The target was 5-hydroxyisourate hydrolase from Bacillales.

Target sequence: MSGRLTTHVLDVSQGTPASGMRVQLRRLAADGAWQMLKEIFTNEDGRYHEPLLAGEAMAAGTYELLFDVGEYYRGSAPISFLEWVPVRFHLADPASHYHVPLLVAPGGYSTYRGS

Starting nanobody, numbered sequentially rather than by an antibody scheme: EVQLVESGGGLVQPGGSLTLSCAASGFTTSPLLEAWYRQAPGKKRELVAGVFSGGQLVYMDSVKGRFTISRDNAKNSVYLQMNSLRAEDTAVYYCAALEAIPGNGFEYYWGQGTLVTVSS

Predicted starting complex, target first:
Amino acid sequence: MSGRLTTHVLDVSQGTPASGMRVQLRRLAADGAWQMLKEIFTNEDGRYHEPLLAGEAMAAGTYELLFDVGEYYRGSAPISFLEWVPVRFHLADPASHYHVPLLVAPGGYSTYRGS
Amino acid sequence: EVQLVESGGGLVQPGGSLTLSCAASGFTTSPLLEAWYRQAPGKKRELVAGVFSGGQLVYMDSVKGRFTISRDNAKNSVYLQMNSLRAEDTAVYYCAALEAIPGNGFEYYWGQGTLVTVSS
């Protein structure tokens, strides 16, 4: 049994996956500092080709996914109100699956824990 | 299977109003997003207005204050009230819904579209 962390980004302004969006994963360290764990760019399906964390890399703690929405929409009309979108969440059980998607438009976003 | 049926399009003069309706059926779960998109000739499809499952609304800037999206859960329908219509609002309007699919997938469902023409 192994847990994993995944994400999926949809650009709801166009009704398509968000391809080429920069996403950073960080974890809150014991000293209160944020530790960068991974940086990826979403593929053509709005995903990454492997889990962001899996197996032994899964550890209980406070994590944050940072989605570079501002850069993704740069040069688009309408101009995005959003810059980086942080989604902070608690990972309590390293054996569980965590899916943390982002539904995004230039003026707003929604997230939830997926199944 | 999911079906979305639009109605209410037509020809209207600038400054006029129309109400678009979208009747939905066949969802296995509550949609994550129900929305209206539009596409003018030679343009990309763009979001006009949407309502997320939590009730949060989103509007494109050019329609804020003129268009209102609403949902009638009892009728499983979504409406777009369009007021103060302008020539640039001329487009085919599509109802769309986004459903989460078991196994971390998503699927958009689209209606066939209804034409709105704003012309004097």
């Amino acid at each position: 049994m192994s847990g994993r962390l995944t994400t999926h980004v949809l650009d709801v302004s166009q009704g398509t996956p968000a391809s080429g969006m920069r996403v950073q994963l960080r974890r809150l360290a014991a000293d209160g500092a944020w530790q960068m764990l991974k940086e990826i760019f979403t593929n053509e399906d709005g995903r990454y080709h492997e889990p962001l964390l899996a197996g032994e890399a899964m550890a209980a703690g406070t994590y944050e996914l940072l989605f570079d929405v501002g850069e993704y929409y740069r040069g688009s009309a309408p101009i995005s109100f959003l810059e980086w979108v942080p989604v902070r969440f608690h990972l309590a059980d390293p054996a569980s699956h965590y899916h943390v998607p982002l539904l995004v438009a230039p003026g707003g976003y929604s997230t939830y824990r997926g199944s | 299977e999911v079906q979305l049926v639009e109605s209410g399009g037509g020809l209207v003069q600038p400054g006029g109003s129309l109400t678009l309706s979208c009747a939905a059926s066949g969802f296995t779960t509550s949609p994550l997003l129900e929305a209206w998109y539009r596409q003018a000739p030679g343009k990309k499809r763009e979001l006009v207005a949407g309502v997320f499952s939590g009730g949060q609304l989103v509007y494109m800037d050019s329609v804020k204050g003129r268009f209102t999206i609403s949902r009638d859960n009892a009728k499983n329908s979504v409406y777009l009230q369009m007021n103060s219509l302008r020539a640039e609002d001329t487009a085919v309007y599509y109802c769309a819904a986004l459903e989460a699919i078991p196994g971390n997938g998503f699927e958009y469902y689209w209606g066939q579209g209804t034409l709105v023409t704003v012309s004097s």

All structures and effects on binding here were computed, so they are plausible estimates rather than measurements.

## Variant 1: Position 108

Changing tyrosine 108 to threonine in the binder's CDR3 loop gave a complex predicted to be looser than that of the parent, the best design so far. Tyr108 had rested against target Gly15, whereas the shorter threonine only grazed Gly15 and Leu10. The rest of the loop adjusted: binder Gly103 gained a backbone hydrogen bond to target Ser115, and binder Phe106 exchanged target Tyr112 for Val9. These gains apparently did not cover the losses, and tyrosine stayed.

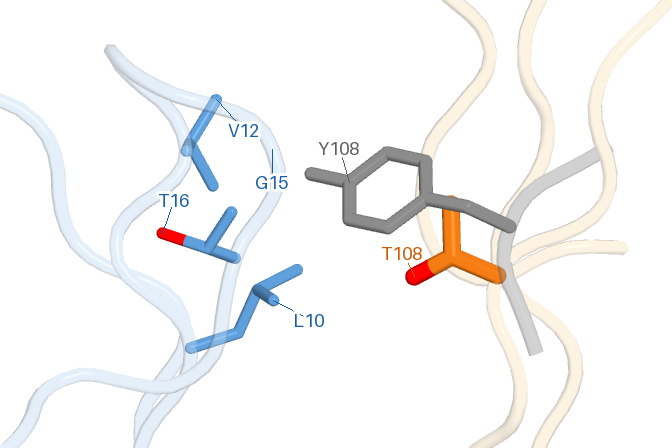
Tyrosine 108 to threonine, with the old side chain in gray, the new one in orange, and target Leu10, Val12, Gly15 and Thr16 in blue. Dashes in these pictures mark polar contacts in a single prediction; some don't hold up in repeat predictions, and the text doesn't count them.

## Variant 2: Position 98

For the binder carrying leucine 98 to tryptophan, predicted association was disfavored relative to the parent. Leu98, in CDR3, had lain against target Leu10 and Leu103, hydrophobic residues on the target's strands. Tryptophan kept Leu10 but reached Gly15 instead of Leu103, and binder Tyr108 lost its own contact with Gly15. The bulky ring probably fitted this space poorly, despite new loop hydrogen bonds to target Arg47 and His99.

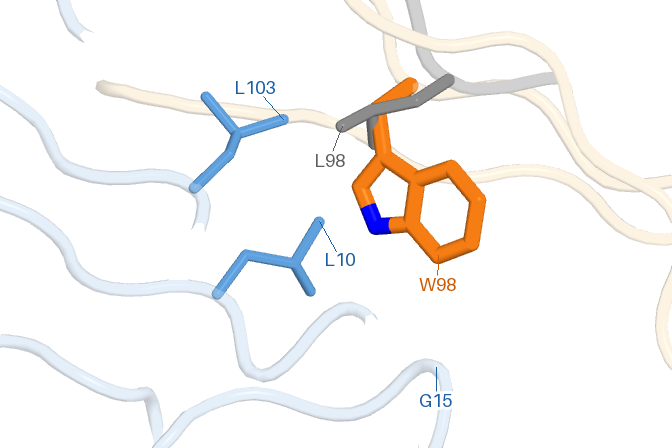
Leucine 98 to tryptophan, beside target Leu10, Gly15 and Leu103.

## Variant 3: Position 98

Leucine 98 to glutamate was a large predicted setback. The variant could not be placed reliably on the target, so its contacts were unknown. A likely reason was the cost of stripping water from a carboxylate next to target Leu10 and Leu103, whose side chains offer no polar partner. Leu98 was retained.

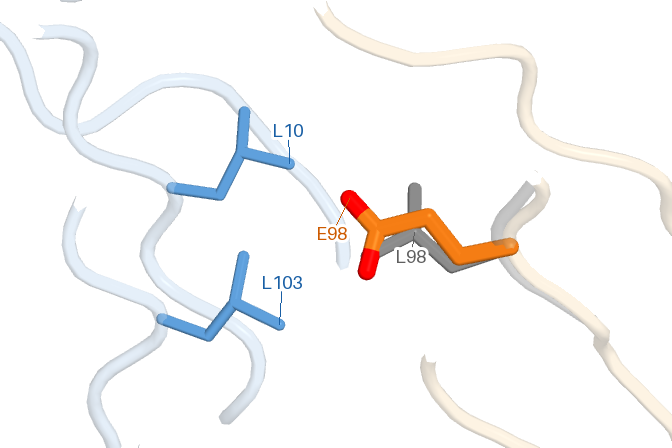
Leucine 98 to glutamate, overlaid on the parent's pose, with target Leu10 and Leu103.

## Variant 4: Positions 104 and 105

With asparagine 104 to aspartate and glycine 105 to arginine together, predicted binding improved. Both lay in CDR3. Asn104 had touched target His99 and hydrogen-bonded through its backbone to target Arg47. Aspartate preserved these interactions, settled against target His97 and added hydrogen bonds to Thr6 and His97. Arg105, like the glycine, only brushed target Arg47. The new bonds offered a tempting explanation, but this variant alone could not separate the substitutions. It became the parent.

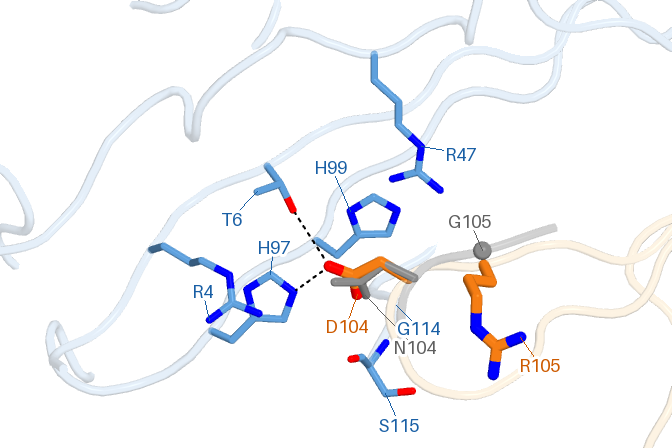
Asparagine 104 to aspartate and glycine 105 to arginine, near target Thr6, Arg47, His97 and His99.

## Variant 5: Position 104

Upon returning aspartate 104 to asparagine, the complex was predicted to form about as readily. The interactions with target Thr6 and His97 disappeared, while those with Arg47 and His99 remained. The aspartate's extra bonds therefore seemed to add little, which pointed to binder Arg105 as the source of the previous gain, although its marginal contact did not explain why. The parent kept Asp104.

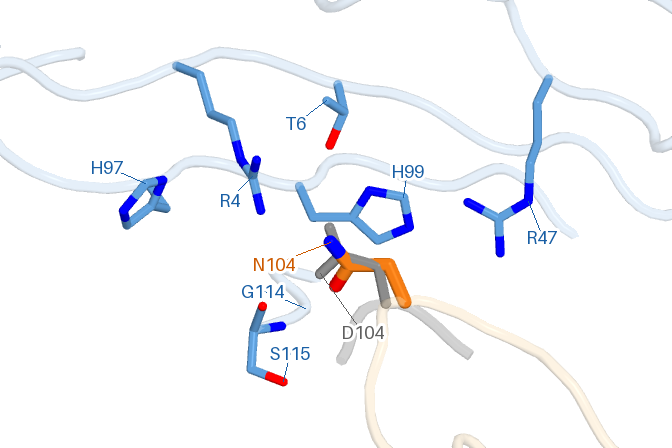
Aspartate 104 to asparagine, with target Thr6, Arg47, His97 and His99.

## Variant 6: Position 104

Aspartate 104 to serine was essentially indistinguishable from the parent in predicted binding. Serine also gave up target Thr6 and His97 and kept Arg47 and His99, while adding a hydrogen bond to the backbone of Ser115. Several small polar residues thus served equally here, perhaps because the bond to Arg47 came from the binder's backbone. The parent was unchanged.

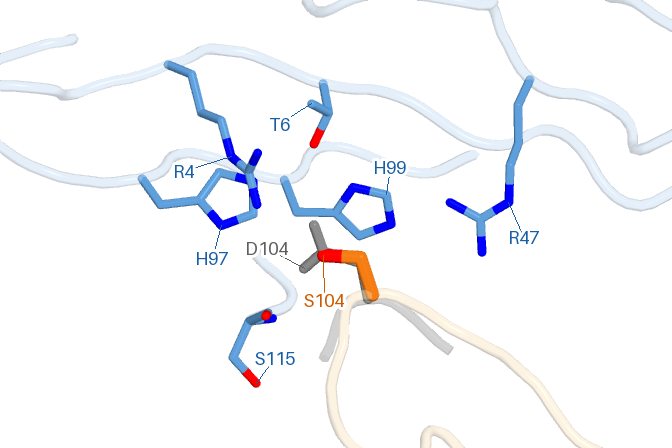
Aspartate 104 to serine, among target Thr6, Arg47, His97, His99 and Ser115.

## Variant 7: Position 103

For the binder carrying glycine 103 to histidine, modelled association was on par with the parent. Either residue at this CDR3 position only skimmed Ser115, at the end of the target chain. The added ring found no real partner, and glycine stayed.

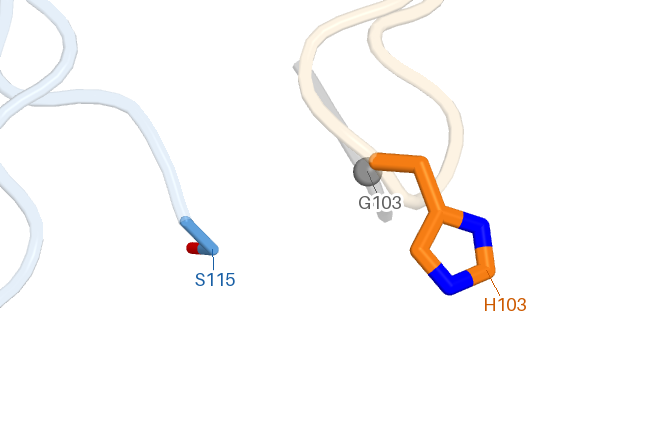
Binder glycine 103 to histidine, near target Ser115.

## Variant 8: Position 58

Valine 58 to threonine amounted to a predicted setback. Neither residue at this CDR2 position made a lasting contact with the target, yet binder Leu32 in CDR1 lost the contact it had in the parent with target Leu103. Threonine resembles valine in shape but replaces a methyl with a hydroxyl, so an indirect effect on the binder's loops was possible. The contacts did not establish a cause, and Val58 was kept.

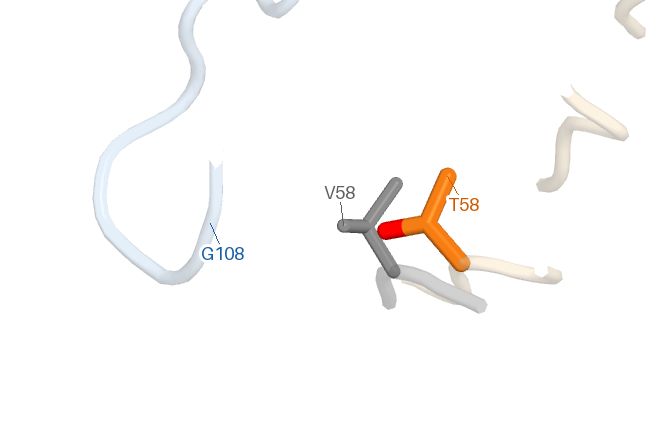
Valine 58 to threonine, with target Gly108.

## Variant 9: Position 106

For the phenylalanine 106 to tryptophan variant, computed binding improved. Phe106, in CDR3, had sat among target His8, Leu10, Pro101, Leu103 and Tyr112. Tryptophan occupied the same site, extended to Val9 and now engaged Tyr112 through a hydrogen bond. Its indole offers more surface than a phenyl ring and carries an NH donor, which plausibly suited a hydrophobic patch with a polar edge.

Elsewhere, binder Phe52 gained target Tyr109, and binder Tyr108 gained target Leu10. Binder Asp104 lay less closely against target His97 but bonded to the backbone of Ser115. This variant became the parent.

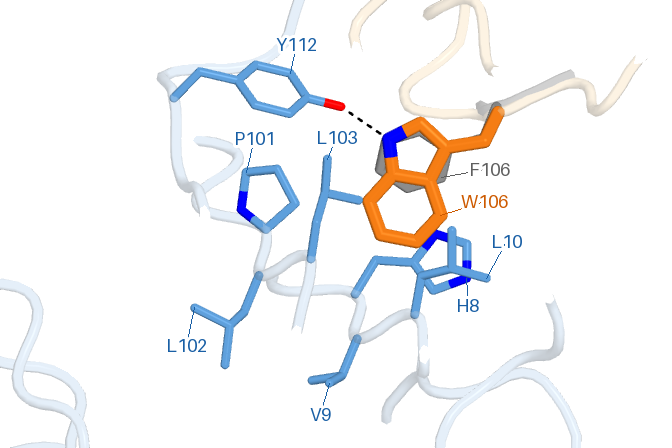
Phenylalanine 106 to tryptophan, among target His8, Val9, Leu10, Pro101, Leu103 and Tyr112.

## Variant 10: Position 104

Upon changing aspartate 104 to asparagine, now alongside Trp106, the complex was predicted to form more readily. Asparagine dropped the hydrogen bond to target His97 but held on to Arg47, His99 and the Ser115 backbone. No new contact accounted for the gain. Possibly a neutral amide was easier to accommodate than a charge once tryptophan was in place. The same substitution had been neutral in variant 5, showing that an effect can depend on its neighbours. Asn104 was carried forward.

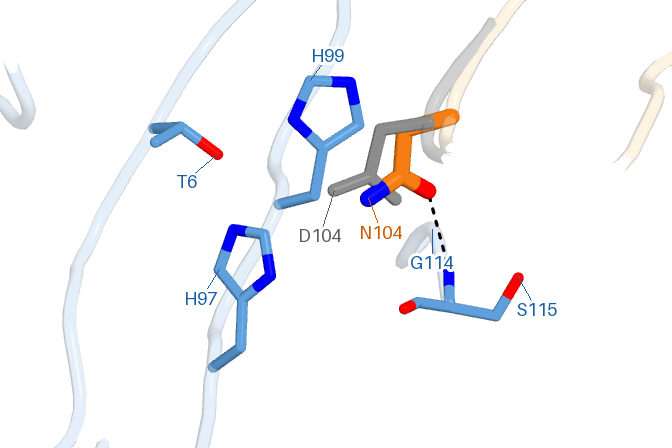
Aspartate 104 to asparagine, beside target His97, His99 and Ser115.

## Variant 11: Position 104

Asparagine 104 to threonine was predicted to bind more loosely than the parent. Threonine kept the contact with target His99 and the backbone bond to Arg47, and bonded further to Arg47, but lost the hydrogen bond to the Ser115 backbone. That loss, or threonine's branching close to the main chain, may have disturbed the loop. Asn104 stayed.

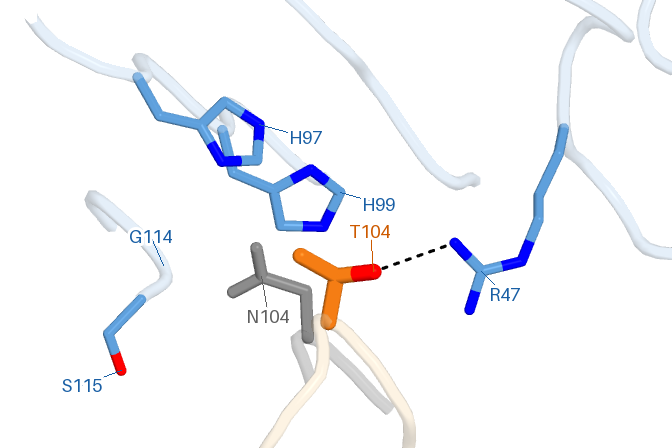
Asparagine 104 to threonine, with target Arg47, His99 and Ser115.

## Variant 12: Positions 98 and 100

For the binder carrying leucine 98 to isoleucine and alanine 100 to proline, computed association was disfavored. Ile98 reached target Leu10 but no longer Leu103, and Pro100 lacked the alanine's faint contact with target Tyr112. Binder Leu32 also lost target Leu103. Either isoleucine's different branching or proline's constraint on the CDR3 backbone could have been responsible, and neither was kept.

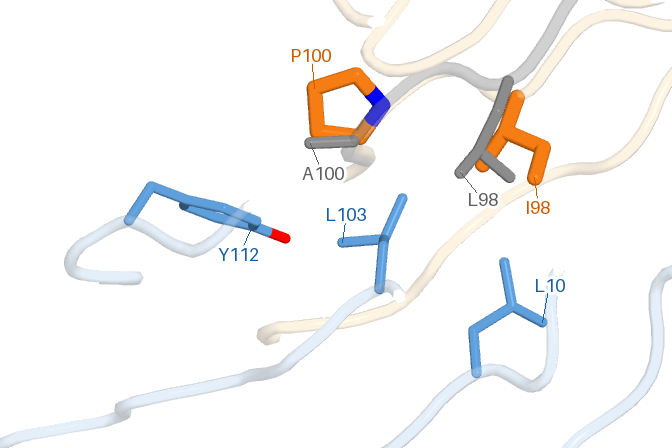
Leucine 98 to isoleucine and alanine 100 to proline, near target Leu10, Leu103 and Tyr112.

## Variant 13: Position 106

Tryptophan 106 to threonine was a severe setback in the predictions. Threonine retained only target Leu10, giving up His8, Val9, Pro101, Leu103 and the hydrogen bond to Tyr112. The effect spread: binder Leu47 lost target Val12, which binder Phe52 picked up, and binder Tyr108 lost target Leu10. The large ring appeared both to cover its own patch and to steady the surrounding interface.

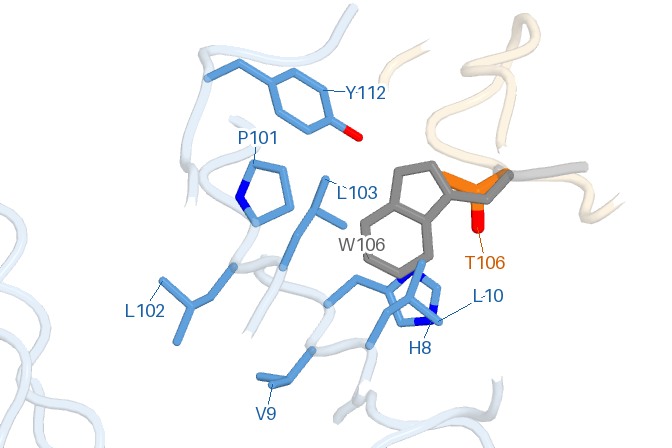
Tryptophan 106 to threonine, with target His8, Val9, Leu10, Pro101, Leu103 and Tyr112.

## Variant 14: Position 103

With binder glycine 103 changed to leucine, predicted binding remained about the same. Both residues made only glancing contact with target Arg47. A hydrophobic side chain generally helps when it can be buried, and leucine, like histidine earlier, seemed to find no surface to cover. Glycine was retained.

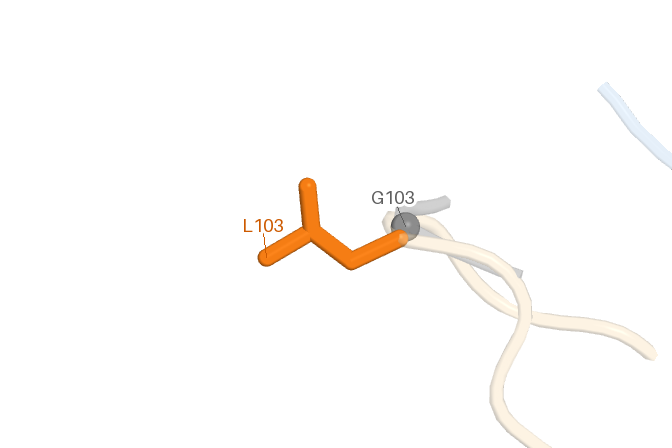
Binder glycine 103 to leucine, with no target residue near enough to be drawn.

## Variant 15: Position 105

Upon changing arginine 105 to lysine, the complex was expected to form about as readily. Each only brushed target Arg47, so arginine's guanidinium group seemed unnecessary. Their shared positive charge, or a backbone less flexible than glycine's, might have mattered, but the contacts could not distinguish these ideas. The parent kept Arg105.

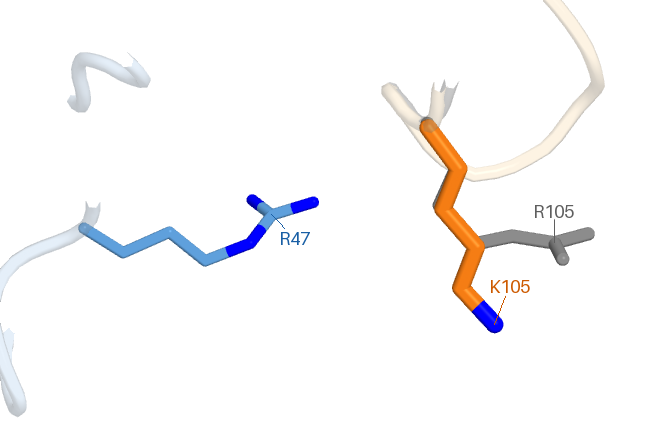
Arginine 105 to lysine, beside target Arg47.

## Variant 16: Position 106

Tryptophan 106 to serine gave a complex predicted to be far looser than the parent's. In place of the ring's broad contact, serine merely grazed target His8, Leu10, Arg47 and Tyr112. Binder Leu32, Leu47 and Phe52 lost target Leu103, Val12 and Tyr109, respectively, and a new hydrogen bond from binder Asn104 to target His97 did not compensate. As with threonine, a small polar residue probably left the hydrophobic patch unfilled. Trp106 stayed.

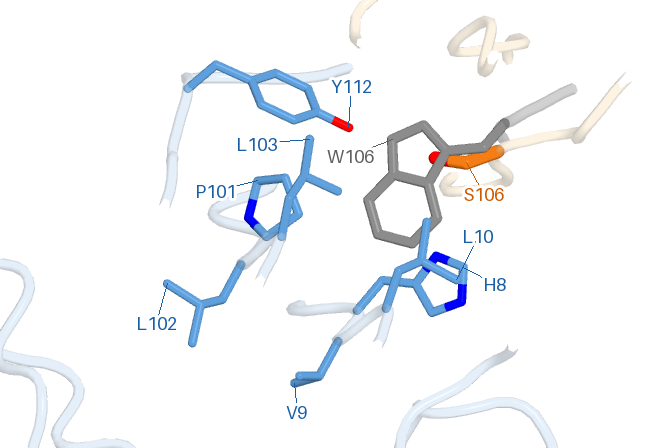
Tryptophan 106 to serine, among target His8, Val9, Leu10, Pro101, Leu103 and Tyr112.

## The resulting design

Variant 10 ranked highest, with predicted binding far better than the start and a confidently modelled interface. It differed from the starting nanobody by glycine 105 to arginine and phenylalanine 106 to tryptophan.

Final sequence: EVQLVESGGGLVQPGGSLTLSCAASGFTTSPLLEAWYRQAPGKKRELVAGVFSGGQLVYMDSVKGRFTISRDNAKNSVYLQMNSLRAEDTAVYYCAALEAIPGNRWEYYWGQGTLVTVSS

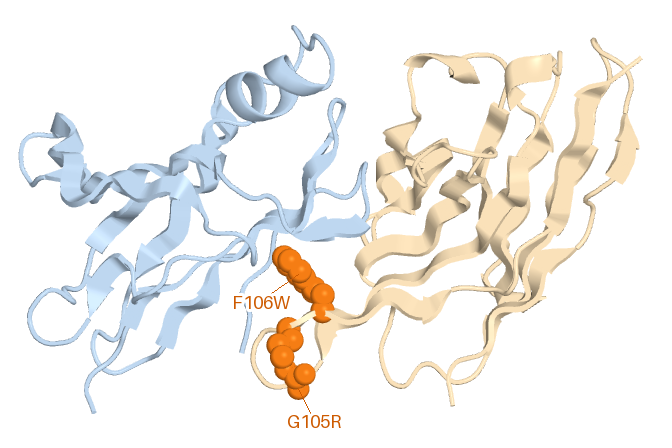
The final complex, with the target in pale blue, the binder in pale orange and the side chains that differ from the start as orange spheres.

Above all, the predictions favored a large aromatic residue at binder position 106, preferably tryptophan, covering target His8, Val9, Leu10, Pro101 and Leu103 and hydrogen-bonding to Tyr112. Beside it they favored leucine at 98, spanning target Leu10 and Leu103, and tyrosine at 108, against target Leu10 and Gly15. At the polar edge, asparagine was the best residue tried at 104 alongside Trp106, and either arginine or lysine served at 105. Binder position 103 tolerated both replacements.

The remaining interface was never varied, so its preferences were untested. Binder Leu32 and Phe52 gathered around target Leu103, binder Leu33 and Leu47 met target Val12, and framework Tyr37 and Leu47 hydrogen-bonded to the target backbone at Val12 and Ser13.

The predictions argued most strongly against small polar residues at 106 and glutamate at 98. They also disfavored tryptophan at 98, isoleucine at 98 combined with proline at 100, and threonine at 58, 104 or 108. Overall, they rewarded well-fitted hydrophobic cover of the target's strands more consistently than extra hydrogen bonds at the rim.